User: The target is a bacterial DUF7793 domain-containing protein.

Target sequence: MKTESDTPFVHFLLRDGLLIATYKKGLKVNLAIARQIVQSRLDFMEFKPVATLIRSEGHMTIDKKARDFFASPEGTWGLIAAAMVPCNPFDWALGSFFLHVRKPPMPTRVFSHEDSAIKWLCKFVNEKK

Starting binder: MNEAIGEEEVEELSPDYSREEARKFYKYLKRLRKKIKDEEGEEAEFQKRAVKIVLRALKELLQ

Predicted starting complex, target first:
Amino acid sequence: MKTESDTPFVHFLLRDGLLIATYKKGLKVNLAIARQIVQSRLDFMEFKPVATLIRSEGHMTIDKKARDFFASPEGTWGLIAAAMVPCNPFDWALGSFFLHVRKPPMPTRVFSHEDSAIKWLCKFVNEKK
Amino acid sequence: MNEAIGEEEVEELSPDYSREEARKFYKYLKRLRKKIKDEEGEEAEFQKRAVKIVLRALKELLQ
């Protein structure tokens, strides 16, 4: 089973039972790209459920249709839980607002520090067993 | 030290958000600021700083 994959939009790393998804610098994510990102995740994970740490290399935007898709049942399929770790205060605040406006169908949170996100995500890895 | 980070992040505010969406964001952050004002710890201090920086940028944008 592969533990790492680099795609045009997202780098995937599987480590300690967690999927670490790192979005490439400067992405402008529309609905078509969002669908490709989700499909790439599903392909990499071989459709297995996973708790995911989401981070970014910065300077990315996600339009409204893409945001709605990522929060939808289809866009979250196979995610046990998701933790977002923004790279700056603005993206943290924006992520917090978007989660307030549209809640995904499974546990999803925004963290300021990766360590806190990993601790939270690990609760779902143990429950999976 | 903390002051330098805010200027570059402010410049990314405007391109992809409607004025009405920015107003909703501003109102949300004002409520969040009140909710977290008495919280303590490293995470809380980060959140308070982030809310302060972004509220200032949104106020300038919405004027």

Expert: All structures and binding outcomes here are computed, and none has experimental support.

User: The first candidate is Phe46→Arg/Gln47→Phe, in the binder's third helix. Phe46 rests against the target's Pro89, Trp92 and Ser112, and Gln47 against Trp92. How does it bind compared with the start?

Expert: It is predicted to bind far more weakly, and the starting binder remains the working design. No reliable complex emerges. A charged arginine probably suits this largely nonpolar patch poorly, though either swap could be responsible.

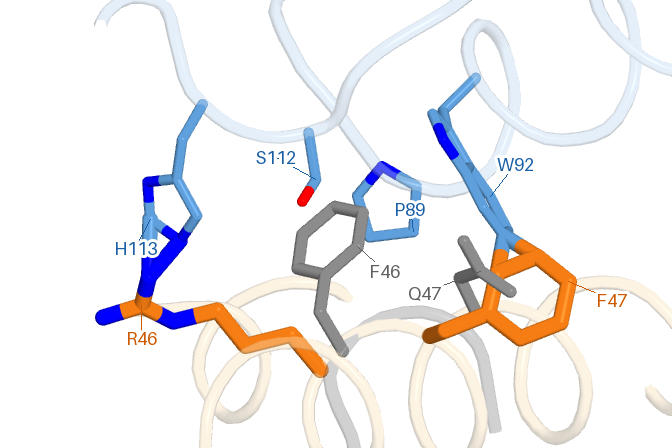
Phe46→Arg/Gln47→Phe near the target's Pro89, Trp92 and Ser112, with old side chains gray, new ones orange and target residues blue. In every panel, a dashed line is a polar contact in that particular model; a bond that most other predictions lack is treated as absent in the text.

User: Evaluate Glu9→Asn/Tyr28→Phe. Glu9, in the first helix, grazes the target's Phe90. Tyr28, in the second, hydrogen-bonds to the target's Ser96 and lies against Phe97 and His100. Better, worse or equivalent?

Expert: About equivalent in the prediction, so neither swap is kept. Asn9 makes no lasting contact, while Phe28 keeps the packing without the hydrogen bonds. The binder shifts, and its Tyr17 gains a hydrogen bond to the target's Arg67. The ring at 28 seems to matter more than its hydroxyl.

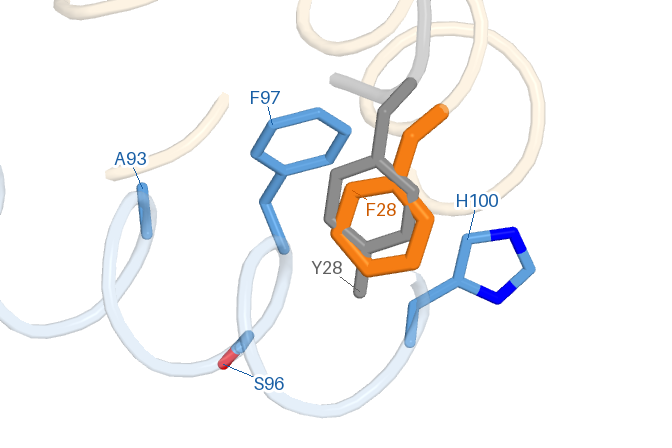
Tyr28→Phe beside the target's Ser96, Phe97 and His100.

User: I need a binder at least as good as the working design. Leu32 touches the target's Trp92, and Glu43 hydrogen-bonds to its Ser112. Does Leu32→His/Glu43→Val clear that bar?

Expert: No, it is predicted to fall far short and is dropped. Its placement on the target is uncertain. Histidine may be too polar to replace leucine against the tryptophan, and valine cannot form side-chain hydrogen bonds, but the effects aren't separated.

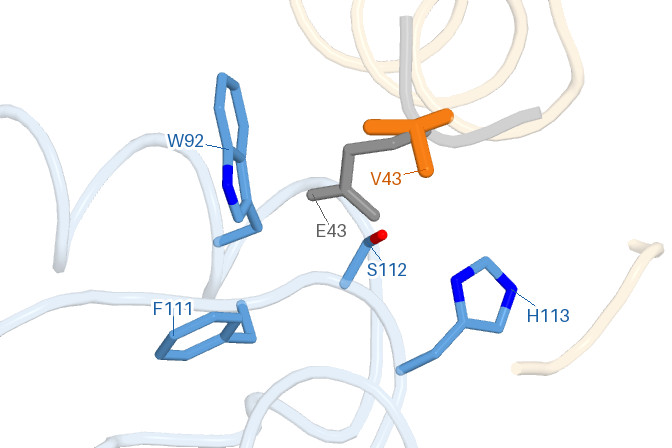
Glu43→Val near the target's Trp92, Ser112 and His113.

User: Phe25, in the second helix, covers the target's Ala93, Leu94 and Phe97. Does Phe25→Ile weaken or strengthen the association?

Expert: It weakens the modelled association, so Phe25 stays. Isoleucine reaches Leu94 and Phe97 but misses Ala93. The binder moves, with its Ile53 replacing its Phe46 against the target's Pro89. A broad, flat ring probably covers this hydrophobic surface better than a short, branched chain.

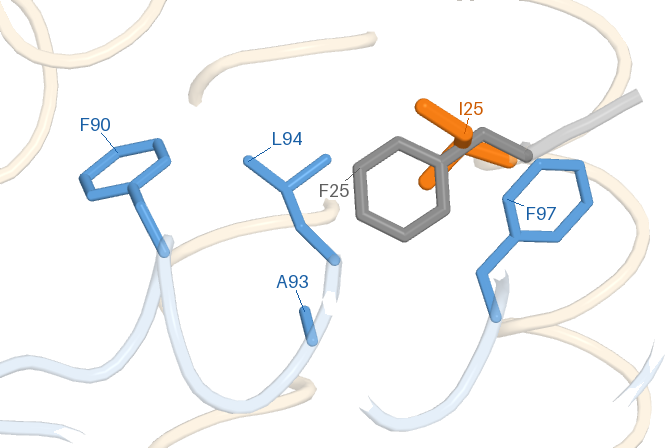
Phe25→Ile facing the target's Ala93, Leu94 and Phe97.

User: Val54, in the third helix, sits against the target's Phe90 and Ala93. What happens to binding with Val54→Thr?

Expert: Predicted binding increases, and this becomes the working design. Threonine, similar in shape to valine, touches the same residues. The binder shifts: Glu43 loses part of its contact with the target's Ser112, and Ala50 leaves the target's Trp92. These contacts don't explain the gain.

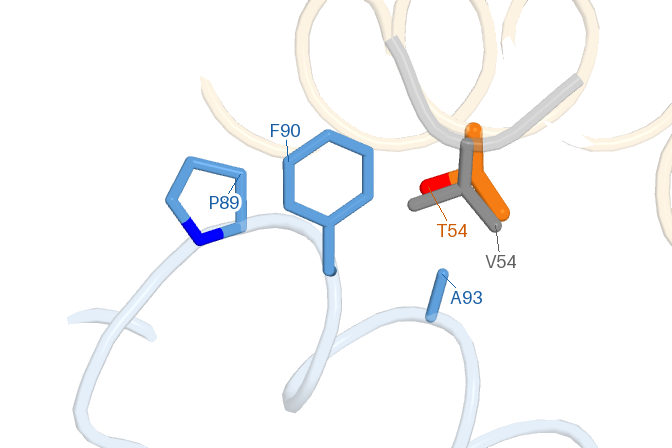
Val54→Thr beside the target's Pro89, Phe90 and Ala93.

User: What is the expected outcome of Gln47→Glu? The glutamine lies against the target's Trp92.

Expert: Probably much diminished binding, so Gln47 stays. The complex can no longer be modelled reliably. The side chains are nearly the same size, which suggests that a negative charge is costly against the tryptophan's ring.

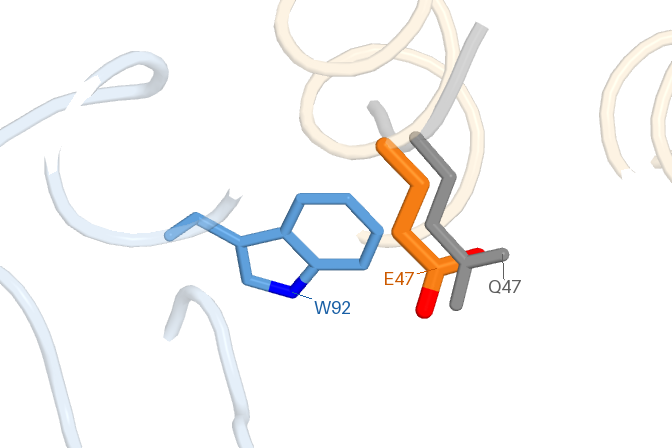
Gln47→Glu next to the target's Trp92.

User: Next is Pro15→Glu/Phe46→Tyr. Pro15, in the first helix, has no stable target contact, while Phe46 meets the target's Pro89, Trp92 and Ser112. How does it compare with the working design?

Expert: It is predicted to bind more tightly, and both swaps are carried forward. Glu15 forms a salt bridge with the target's Lys28. Tyr46 keeps the ring's contacts and hydrogen-bonds to the backbone of the target's Asn88. As the binder shifts, its Glu12 and Leu13 meet the target's Phe90 and its Asp16 meets Thr61, while its Leu29 leaves Ala93. Either swap could be helping.

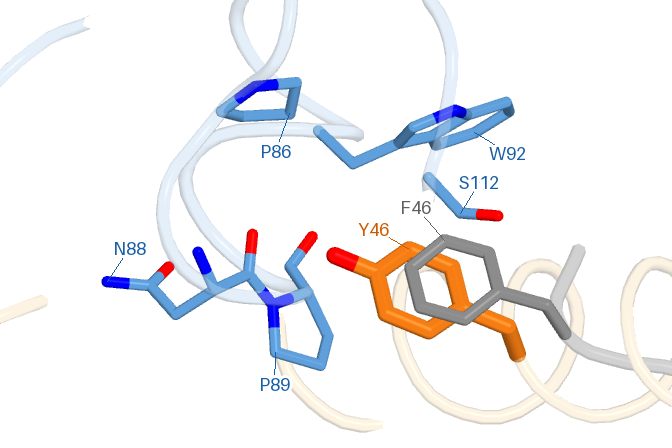
Phe46→Tyr among the target's Asn88, Pro89, Trp92 and Ser112.

User: Evaluate Glu9→His/Phe25→Val/Tyr28→Asn. On the target, Glu9 now touches Phe90, Phe25 covers Ala93, Leu94 and Phe97, and Tyr28 contacts Ser96, Phe97 and His100.

Expert: A far worse binder by prediction, so it is set aside. No dependable binding arrangement appears. Removing both rings from the target's Phe97 plausibly strips away central packing, though His9 may contribute too.

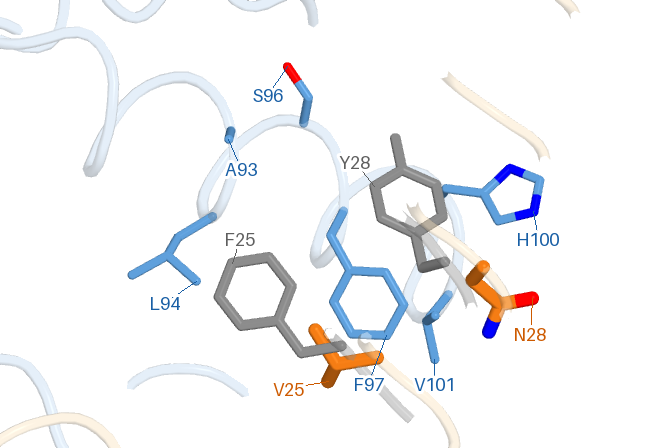
Tyr28→Asn/Phe25→Val opposite the target's Leu94, Ser96, Phe97 and His100.

User: Ala50, in the third helix, nestles against the target's Pro89 and Trp92. Is Ala50→Gly at least as good as the working design?

Expert: Yes, it roughly matches it in the prediction, but isn't adopted. Glycine only brushes the target's Pro89, Phe90 and Ala93. The binder's Tyr46 gains packing against Asn88, while its Glu12, Glu15 and Asp16 lose contacts, including the salt bridge. Neither the methyl group nor that bridge appears essential.

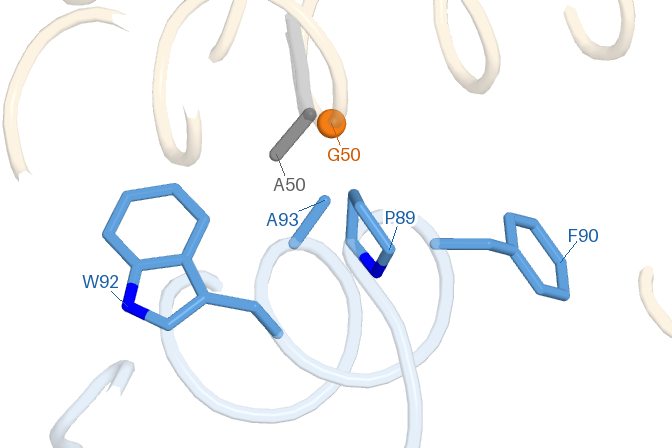
Ala50→Gly near the target's Pro89, Phe90, Trp92 and Ala93.

User: Glu21, in the second helix, touches the target's Lys64 and forms a salt bridge with Arg67. Tyr28 contacts the target's Ser96, Phe97 and His100. Does Glu21→Arg/Tyr28→Gly weaken or strengthen the association?

Expert: It is predicted to weaken it greatly and is discarded. The binder finds no trustworthy position. Arginine would face positive target residues, and glycine removes the ring while destabilizing the helix, so either could account for it.

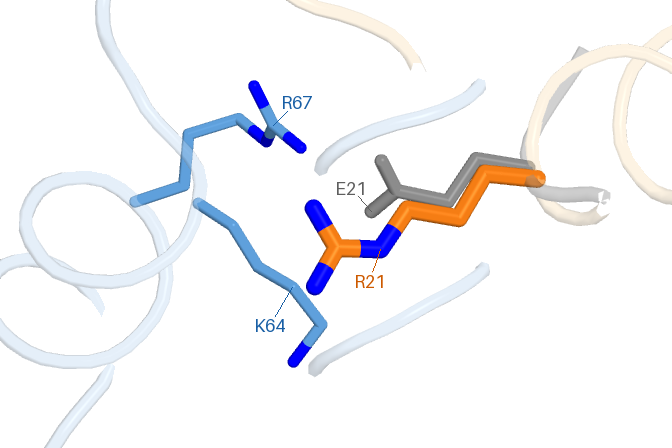
Glu21→Arg near the target's Lys64 and Arg67, with the variant laid onto the earlier design's pose.

User: What happens with Leu13→Glu/Phe25→Tyr? Leu13 leans on the target's Phe90, and Phe25 on Ala93, Leu94 and Phe97.

Expert: Predicted binding decreases, so the working design stands. Tyr25 keeps its packing and adds a hydrogen bond to the backbone of the target's Leu94. Glu13 makes no lasting contact, and the binder shifts, gaining third-helix contacts while its Glu9 and Glu12 also leave Phe90. Uncovering that hydrophobic ring is a likely cost, though Tyr25 may share the blame.

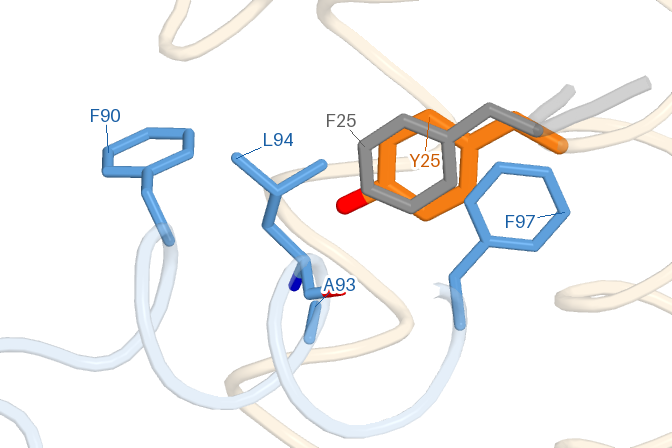
Phe25→Tyr facing the target's Phe90, Ala93, Leu94 and Phe97.

User: What is expected of Tyr17→Phe/Glu43→Leu? Tyr17, in a loop, touches the target's Arg67, Leu94 and Phe97, and Glu43 hydrogen-bonds to its Ser112.

Expert: Probably unchanged binding, and neither swap is kept. Phe17 trades the target's Arg67 for Phe98, and Leu43 just grazes Ser112. The binder's Glu12 gains a hydrogen bond to the target's His59, while its Asp16 loses one to Ile62. The bond from Glu43 looks dispensable.

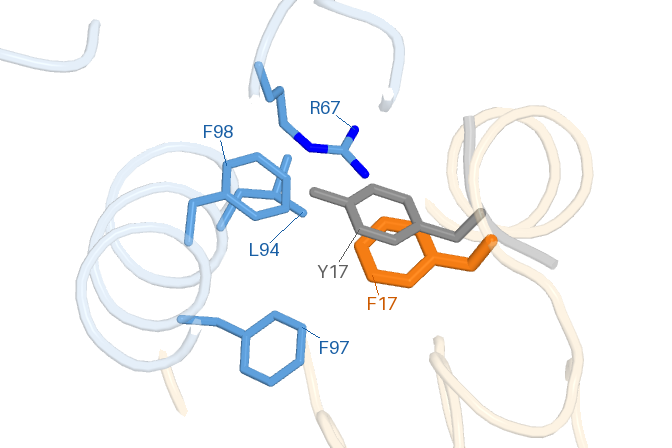
Tyr17→Phe among the target's Arg67, Leu94, Phe97 and Phe98.

User: Now Glu9→Asn/Asp16→Met/Tyr28→Phe. On the target, Glu9 touches Phe90, Asp16 touches Thr61 and hydrogen-bonds to Ile62's backbone, and Tyr28 bonds to Ser96 beside Phe97 and His100. How does it compare?

Expert: It is predicted to bind more tightly and becomes the working design. Asn9 and Phe28 preserve the packing. Met16 lies against the target's Thr61 and Leu94, and its backbone hydrogen-bonds to Arg67. The binder's Tyr17 leaves Leu94, and its Glu21 leaves Lys64. The other two swaps were neutral together earlier, which points toward methionine's hydrophobic reach, but that was in a different background.

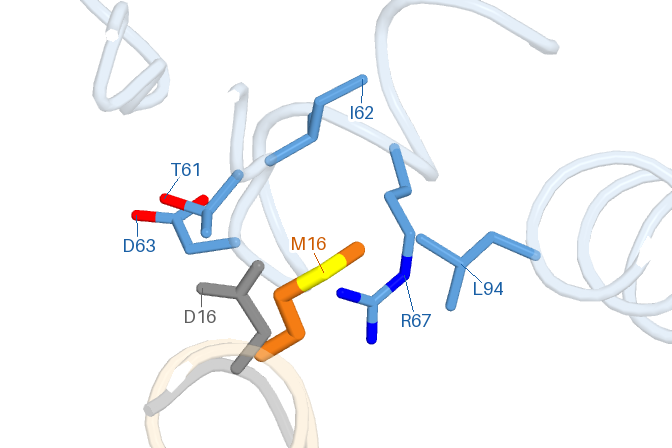
Asp16→Met near the target's Thr61, Ile62, Arg67 and Leu94.

User: Evaluate Ala4→Leu/Tyr17→Ile/Tyr46→Arg. Ala4 has no stable target contact. Tyr17 touches the target's Arg67 and Phe97, and Tyr46 its Asn88, Pro89, Trp92 and Ser112.

Expert: A far worse binder in the prediction, so nothing carries forward. Leu4 stays off the target, Ile17 reaches only the target's Phe98, and Arg46 abandons the old site for His113. Losing both rings' packing probably hurts. Arginine at 46 has again accompanied a large drop, though never as a lone swap.

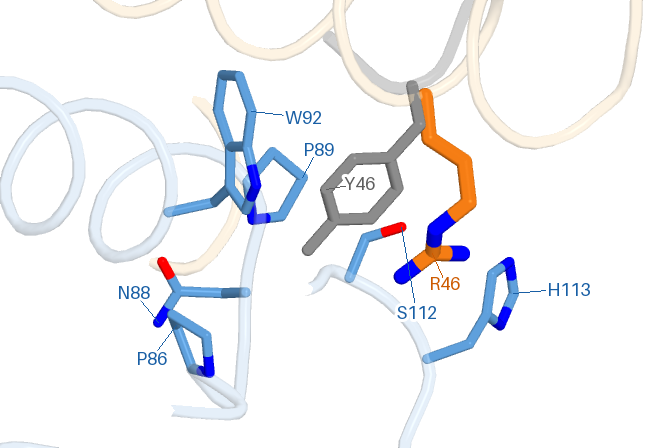
Tyr46→Arg near the target's Pro89, Trp92, Ser112 and His113.

User: Phe25 covers the target's Ala93, Leu94 and Phe97, while Tyr46 and Ala50 both meet its Pro89 and Trp92. Is Phe25→Tyr/Tyr46→Trp/Ala50→Phe at least as good as the working design?

Expert: No, it is expected to fall far short and is dropped. No convincing complex forms in the model. Enlarging side chains one helical turn apart may overcrowd the Pro89 and Trp92 surface, although Tyr25 could also contribute.

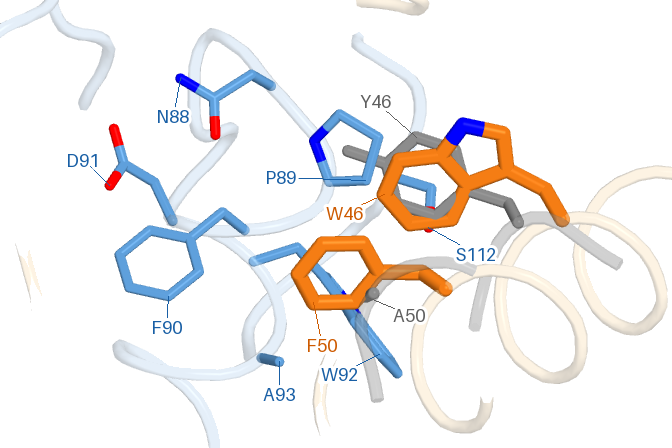
Tyr46→Trp/Ala50→Phe around the target's Asn88, Pro89 and Trp92.

User: Glu43 hydrogen-bonds to the target's Ser112. Tyr46 bonds to its Asn88 and rests on Pro89, Trp92 and Ser112. Does Glu43→Leu/Tyr46→Met weaken or strengthen the association?

Expert: It does neither appreciably in the prediction, so the working design stays. Leu43 skims Ser112, Met46 keeps the packing without the hydrogen bond, and the binder's Glu12 gains contact with the target's His59. Position 46 seems to need nonpolar bulk more than a ring or hydroxyl.

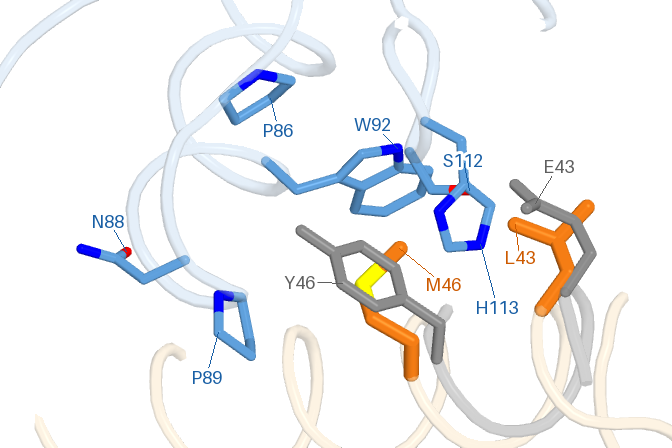
Tyr46→Met/Glu43→Leu near the target's Asn88, Pro89, Trp92 and Ser112.

User: Which design is best overall, and what does this target want?

Expert: The best carries Glu9→Asn/Pro15→Glu/Asp16→Met/Tyr28→Phe/Phe46→Tyr/Val54→Thr. It is predicted to bind far better than the start, with a confidently modelled interface.

Final binder: MNEAIGEENVEELSEMYSREEARKFYKFLKRLRKKIKDEEGEEAEYQKRAVKITLRALKELLQ

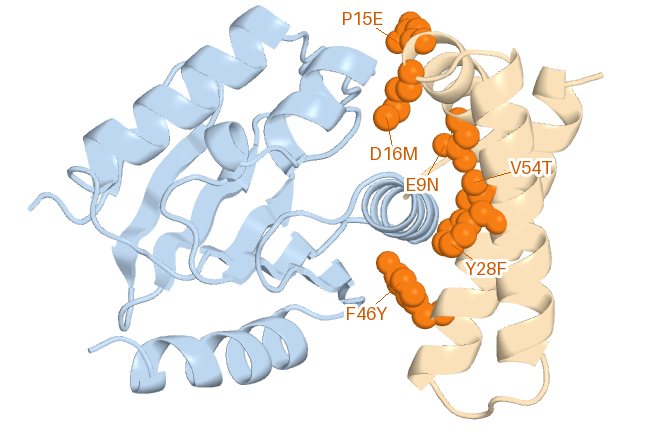
The whole final complex, with the target pale blue, the binder pale orange and side chains that differ from the start as orange spheres.

The predictions favor covering the target's largely hydrophobic helical surface from Pro89 to His100. On the binder, that means phenylalanine at 25, an aromatic ring at 28, and leucines at 13 and 32 against the target's Phe90 and Trp92. Around the target's Pro89 and Trp92, they favor tyrosine or similar nonpolar bulk at 46, neutral glutamine at 47 and a small residue at 50, with threonine preferred to valine at 54.

Toward the edge, the best design has a ring at 17, Met16 reaching the target's Leu94, and Glu15 and Glu21 pairing with the target's Lys28 and Arg67. Side-chain hydrogen bonds from binder positions 28, 43 and 46 appear optional.

The clearest things to avoid, each seen as a single swap, are glutamate at 47 and isoleucine at 25. Combined swaps also argue against charge at 13 or 46, arginine at 21, histidine at 32, small residues at 28, and enlarging 46 and 50 together.